Side-chain swaps in a minibinder designed against an Actinophytocola STAS domain-containing protein

The starting design was a 65-residue helical minibinder, modelled with its first helix lying against a STAS domain-containing protein from Actinophytocola sp.

Target sequence: MNNPVRTEDPSDPTPGVEAMATAPPIEFEIDEPAADAVVIRPIGDLDLLTAALLREALLPHVERSGHRVVLDLTGIGFLGSAGLSELVAANEAAAANGSTLLLVASTRAVLRPIEITGLSPLFRMFESTDAALADV

Starting design: SSEEEKERREIIELNIEVYDLVQIALAITDKPIVSEPIKRFERKEKLTKAELEEIKKELEEILAQ

This is the structural model for those sequences.
Amino acid sequence: MNNPVRTEDPSDPTPGVEAMATAPPIEFEIDEPAADAVVIRPIGDLDLLTAALLREALLPHVERSGHRVVLDLTGIGFLGSAGLSELVAANEAAAANGSTLLLVASTRAVLRPIEITGLSPLFRMFESTDAALADV
Amino acid sequence: SSEEEKERREIIELNIEVYDLVQIALAITDKPIVSEPIKRFERKEKLTKAELEEIKKELEEILAQ
Repeated sequence: MNNPVRTEDPSDPTPGVEAMATAPPIEFEIDEPAADAVVIRPIGDLDLLTAALLREALLPHVERSGHRVVLDLTGIGFLGSAGLSELVAANEAAAANGSTLLLVASTRAVLRPIEITGLSPLFRMFESTDAALADV
Repeated sequence: SSEEEKERREIIELNIEVYDLVQIALAITDKPIVSEPIKRFERKEKLTKAELEEIKKELEEILAQ
């Protein structure tokens, strides 16, 4: 680190500055580790601006009977009321379609809102994707 | 669906609504009176519908000032 704007890792390529100009308000990492399982990891904030984007990302998977939909919330920096409402709605949609919503919630930014609203009992919650995938 | 299912949904929605009011109160006002209803919301793991409605009313009244 040899200048005032230095990074913690000098071997990093140029910071993603050029990519930020076109970045969506929330990003999704999606993996299909098994034929009947998907892992969806949103990166950003879950609020009024992004809750519909989360719903759109979840819907095609939640609608598949017999599927396990692992929603990995470890990349979420803020979970607002609109995000909480979407989690409830997604859980209900999974139950209605015969799929299962599994939440990975291990950070304070996610656990605290779920706990203080009393919503924890609604969800199957895990500390990691490995734990969520092993539960079945 | 059932009357019990409707009541459960109302309580869920009310919890989320109170959480929204708490976040608004924390962002907009430093009034010390707002801390008491916030503490009540944050201390109980399960609040009754009546308790949630009371907290909501207190926060709305404070925020309207």

On that helix, binder residues I12, N15, I16 and Y19 covered a largely nonpolar patch formed by target helices and an adjoining loop. Binder R9 made a salt bridge with target E92, binder D20 hydrogen-bonded to target S81, and F41, on the binder's second helix, rested on target I116 and T117. All structures and binding changes described here were computed, not measured. Each variant was built on, and compared with, the best design up to that point, called the working design.

The first swap, Y19I, replaced a tyrosine that hydrogen-bonded to the backbone of target L79 and lay against G80, S81, L84, P113, I116 and T117. Predicted affinity turned out far lower, and the binder could not be placed reliably on the target. Isoleucine, shorter and branched close to the backbone, probably could not fill this broad pocket.

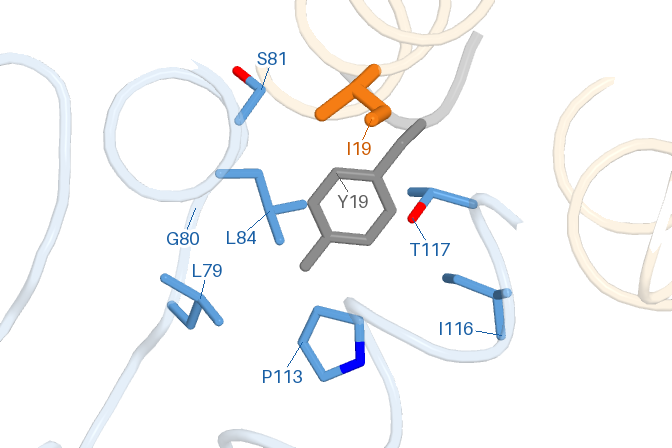
Y19I near target L79, L84, P113 and I116, with the old side chain gray, the new one orange and target residues blue. Here and below, any dashes link polar atoms that lie close in one sampled model; the text counts only contacts that most of the models share.

I16L altered an isoleucine seated among target S81, L84, S85 and L119. The variant's modelled affinity appeared lower than that of the working design. Leucine reached only L84 and S85, and binder D20 no longer packed against S81. Since the two side chains are isomers, shape probably mattered here as well as hydrophobicity.

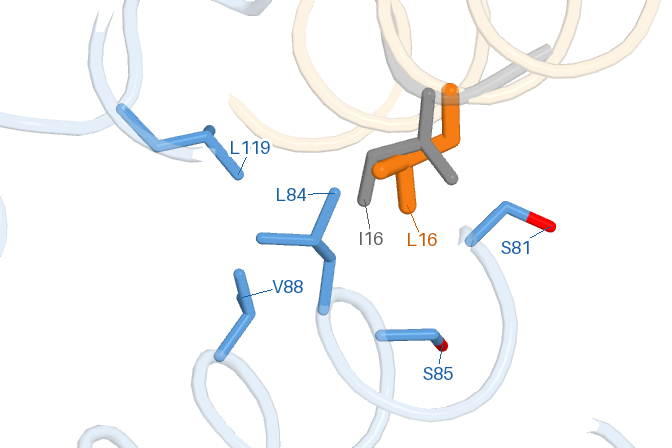
I16L among target S81, L84, S85 and L119.

D20W replaced the aspartate that both touched and hydrogen-bonded to target S81. Adding this swap was expected to weaken binding. Tryptophan kept the contact but lost the hydrogen bond, suggesting that bulk was a poor substitute for a polar partner to the serine.

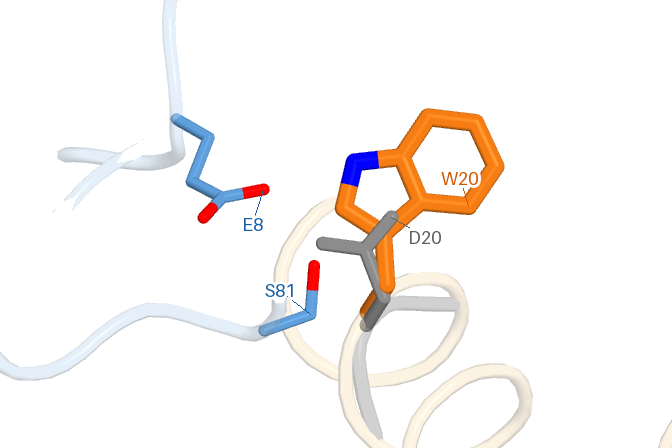
D20W with target E8 and S81, the old binder superposed on the new pose.

I24K changed a first-helix residue with no lasting target contact. Relative to the working design, predicted binding improved, and the swap was kept. Lysine made no persistent contact either, so the interface did not explain the gain; a charged side chain may simply have suited the binder's surface better.

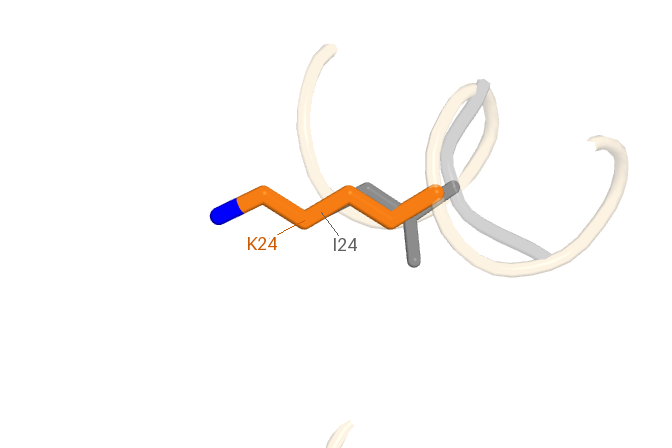
I24K, with no target residue near enough to show.

I16V shortened the isoleucine that now touched target S81, L84 and L119. With the binder carrying this swap, computed affinity fell sharply. Valine retained S81 and L84 but, like leucine, missed L119, suggesting that isoleucine's particular reach was needed to complete the packing.

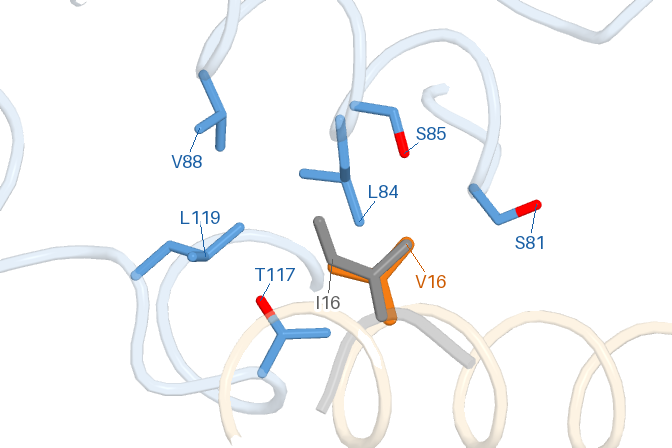
I16V among target S81, L84, T117 and L119.

The next variant combined N15K, Y19L, D20E and I62K. Binder N15 had touched target T117, Y19 had filled its pocket, D20 had bonded to S81, and I62, on the third helix, had no regular target contact. The predicted strength of binding stayed about the same, and the swaps were not kept. Leucine 19 held most of the pocket but lost L79 and G80, while glutamate 20 touched S81 without a hydrogen bond and lysine 62 stayed clear of the target. Lysine 15 gained a hydrogen bond to the T117 backbone. Elsewhere, binder I16 regained target S85, and binder Q23 touched F78 and bonded to the L79 backbone. These gains may have offset the losses; in this company, at least, position 19 did not require an aromatic ring.

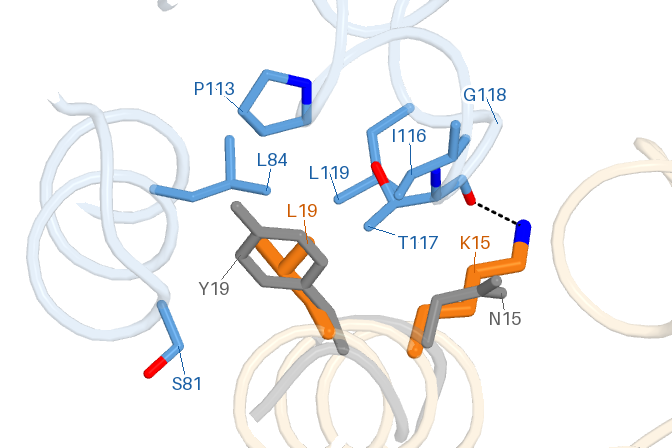
Y19L and N15K near target L84, P113, I116 and T117.

R9E, D20E, E42M and K44N were then made together. Binder R9 and D20 had paired with target E92 and S81, E42 had grazed target R112, and K44 had sat near that same positive charge. Predicted affinity came out much lower, with no dependable binding pose. Placing a negative charge opposite E92 was a plausible cause, although no swap was tested alone.

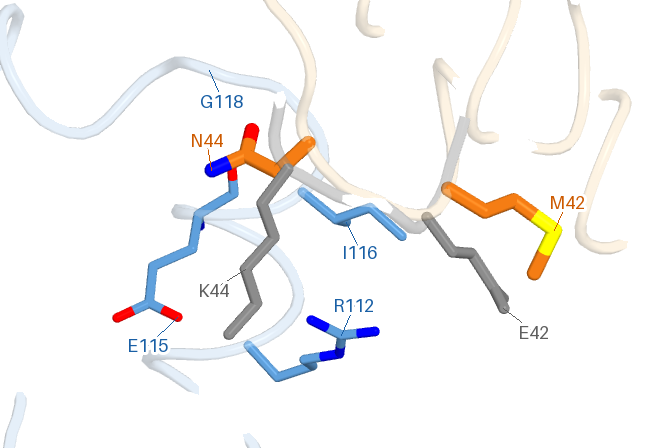
K44N and E42M near target R112, E115 and I116.

E42R reversed the charge of the second-helix glutamate that brushed target R112. Modelled affinity seemed about equal to that of the working design, which was retained. The new arginine lay close to R112 at little apparent cost, perhaps because both long side chains could turn toward solvent.

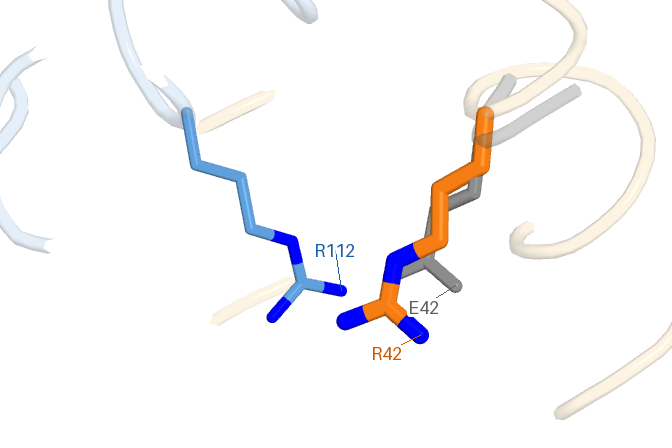
E42R beside target R112.

N15D, I16V, Y19W and F41Y together altered the residues touching target T117, the L84 and L119 patch, the pocket beside L79, and I116, respectively. Adding them was predicted to make binding far weaker, and no trustworthy pose emerged. I16V had been very costly alone and may have sufficed, so the other swaps could not be judged individually.

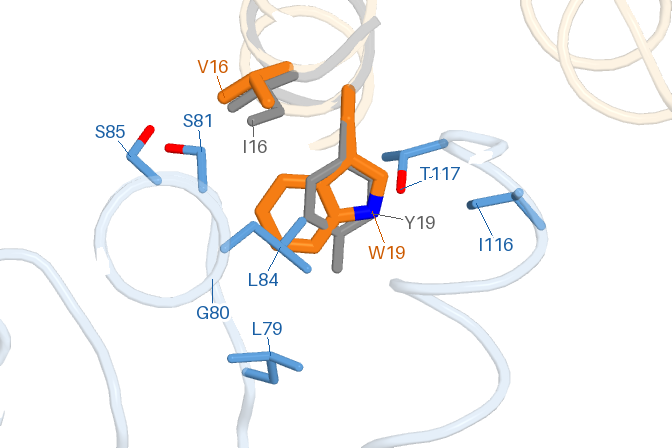
Y19W and I16V near target L79, S81, L84 and I116, the variant overlaid on the earlier design's pose.

V34N changed a binder loop residue that had no sustained contact with the target. Computed binding improved over the working design, and the swap was carried forward. Asparagine also formed no stable contact, leaving the gain unexplained, though its compatibility with turns may have helped the loop.

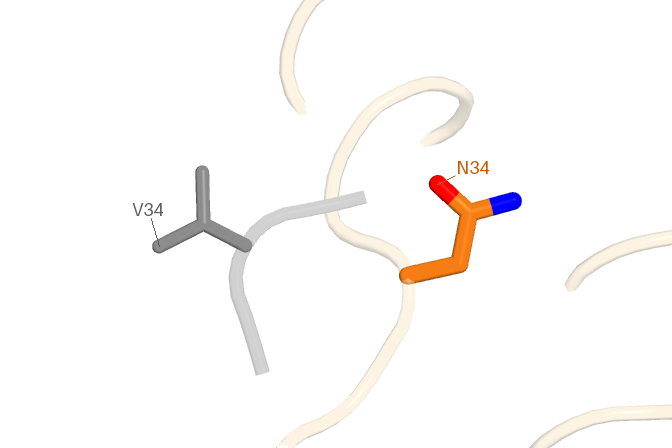
V34N, the old binder superposed on the new pose, with no target residue in range.

R8E, R9K, I28K and K44G followed as a group. Of the original residues, only R9 engaged the target consistently at this stage, through its salt bridge to E92. With these swaps, predicted affinity rose, and all four entered the working design. Lysine 9 preserved the bridge, glycine 44 lightly touched target E115 and I116, and positions 8 and 28 remained off the interface. Binder Y19 lost its hydrogen bond to L79, F41 lost T117, and E42 lost a salt bridge to R112 present in the preceding model. The contacts therefore gave no clear reason for the gain, and no single swap could be credited.

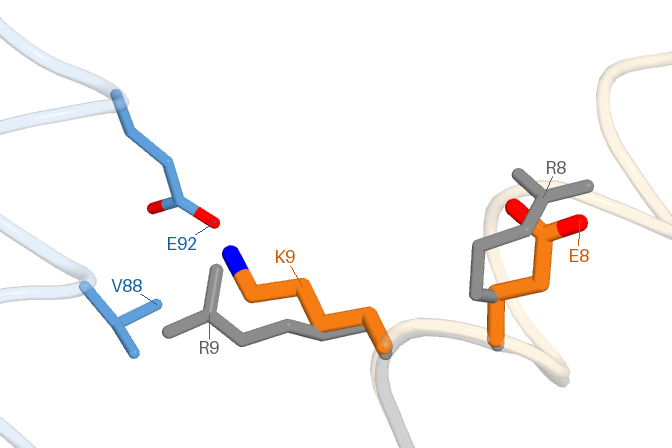
R9K and R8E near target V88 and E92.

F41M replaced the phenylalanine resting on target I116. For this variant, the predicted strength of binding shrank greatly. Methionine still touched I116, so contact alone was not the explanation. The rigid ring may have covered I116 better or braced the binder's helices against each other.

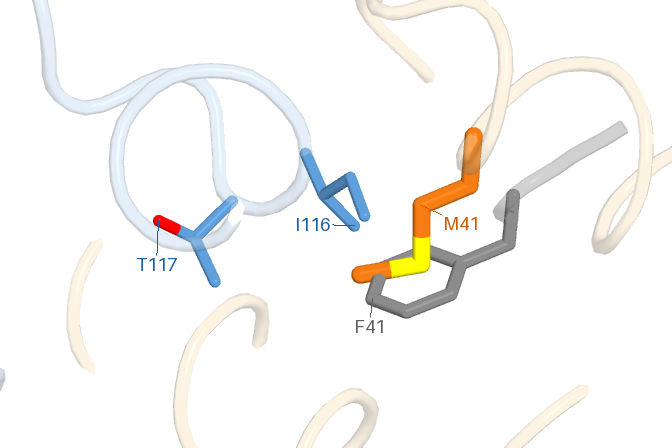
F41M beside target I116 and T117.

R43I changed a second-helix arginine without a regular target partner. Modelled affinity turned out lower, even though binder Y19 recovered its hydrogen bond to target L79. Isoleucine gained no contact of its own, and exposing a nonpolar side chain may have been unfavorable.

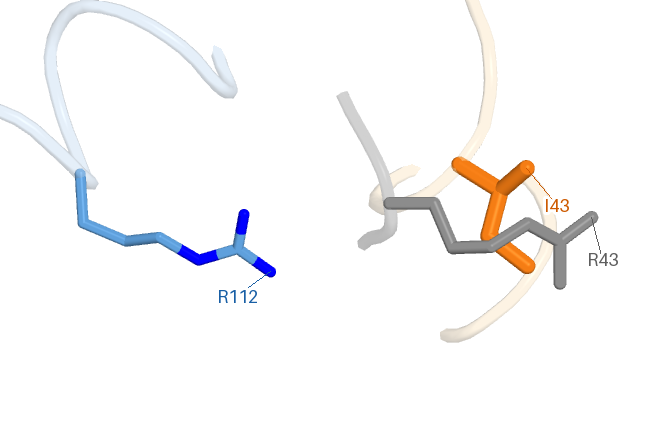
R43I near target R112.

K9S, N15Q, Y19E and F41H changed the binder's partners for target E92, T117, the pocket lined by L84 and P113, and I116, respectively. Predicted affinity appeared far below that of the working design, and the binder's placement was uncertain. Removing the bridging charge, putting an acid in a nonpolar pocket and making position 41 more polar could each have contributed.

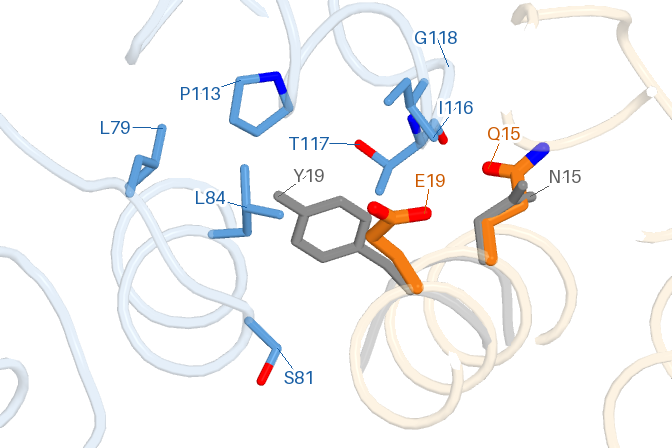
Y19E and N15Q near target L84, P113, I116 and T117, the variant overlaid on the earlier design's pose.

I16P replaced the isoleucine contacting target S81, L84 and L119. Adding it was expected to weaken binding greatly, and no reliable complex was obtained. Proline lacks both isoleucine's reach and a backbone amide hydrogen, so it probably disturbed the helix as well as the packing.

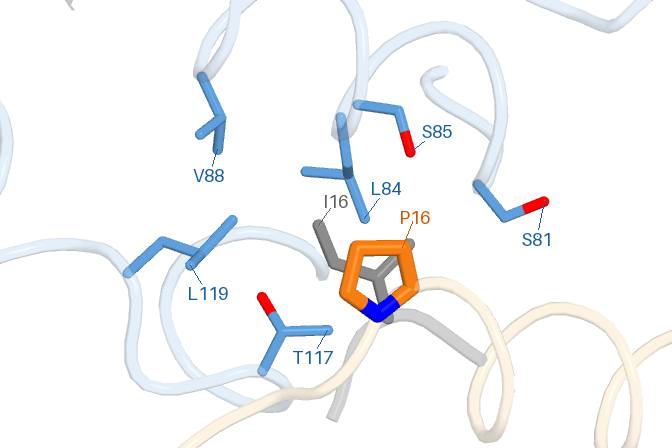
I16P near target S81, L84 and L119, the variant overlaid on the earlier design's pose.

E42A trimmed a glutamate whose contact with target R112 was now a backbone hydrogen bond. Relative to the working design, predicted binding deteriorated. The bond survived, so the contacts did not account for the loss. Given that arginine had been tolerated in an earlier background, a long polar side chain may have mattered more than the sign of its charge.

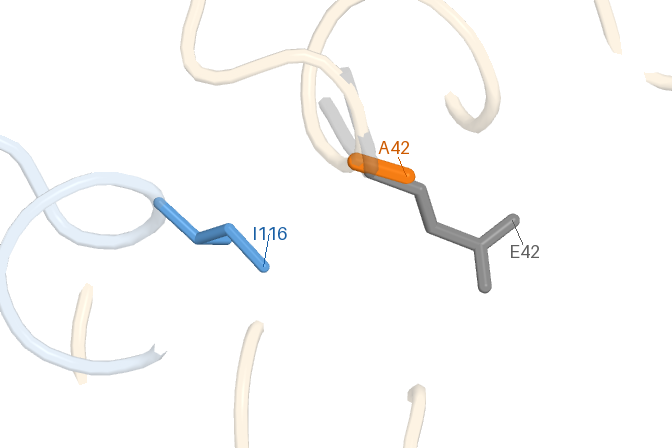
E42A near target I116.

The best design overall carried R8E, R9K, I24K, I28K, V34N and K44G. It had a confidently modelled interface and was predicted to bind far better than the starting design.

Final design: SSEEEKEEKEIIELNIEVYDLVQKALAKTDKPINSEPIKRFERGEKLTKAELEEIKKELEEILAQ

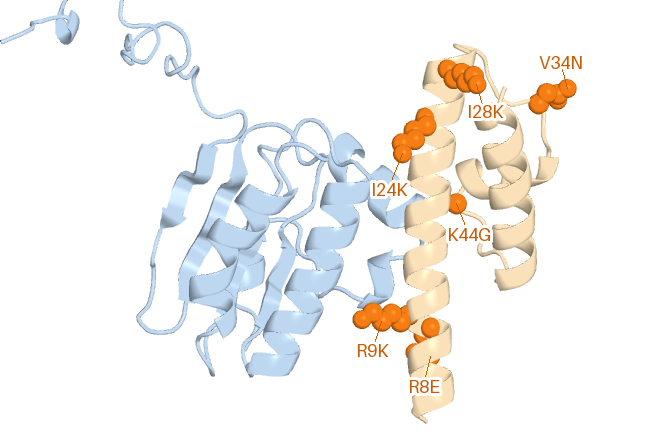
The final complex, with the target pale blue, the binder pale orange and side chains differing from the start as orange spheres.

The predictions favored a closely fitted nonpolar core: isoleucine at binder position 16 against target L84 and L119, tyrosine at 19 among L84, P113, I116 and T117, and phenylalanine at 41 on I116. Leucine at 19 was tolerated alongside other swaps, and the tyrosine's hydrogen bond appeared dispensable. Binder I12, never varied, covered target V88, L119 and L122, while N15 touched T117. At the edges, the models favored lysine or arginine at 9 opposite E92, aspartate at 20 for S81, and a long polar residue at 42 near R112. Away from the interface, they preferred polar side chains at 24, 34 and 43. They disfavored leucine, valine or proline at 16, isoleucine at 19, tryptophan at 20 and methionine at 41 and, on the weaker evidence of combined swaps, acids at 9 or 19.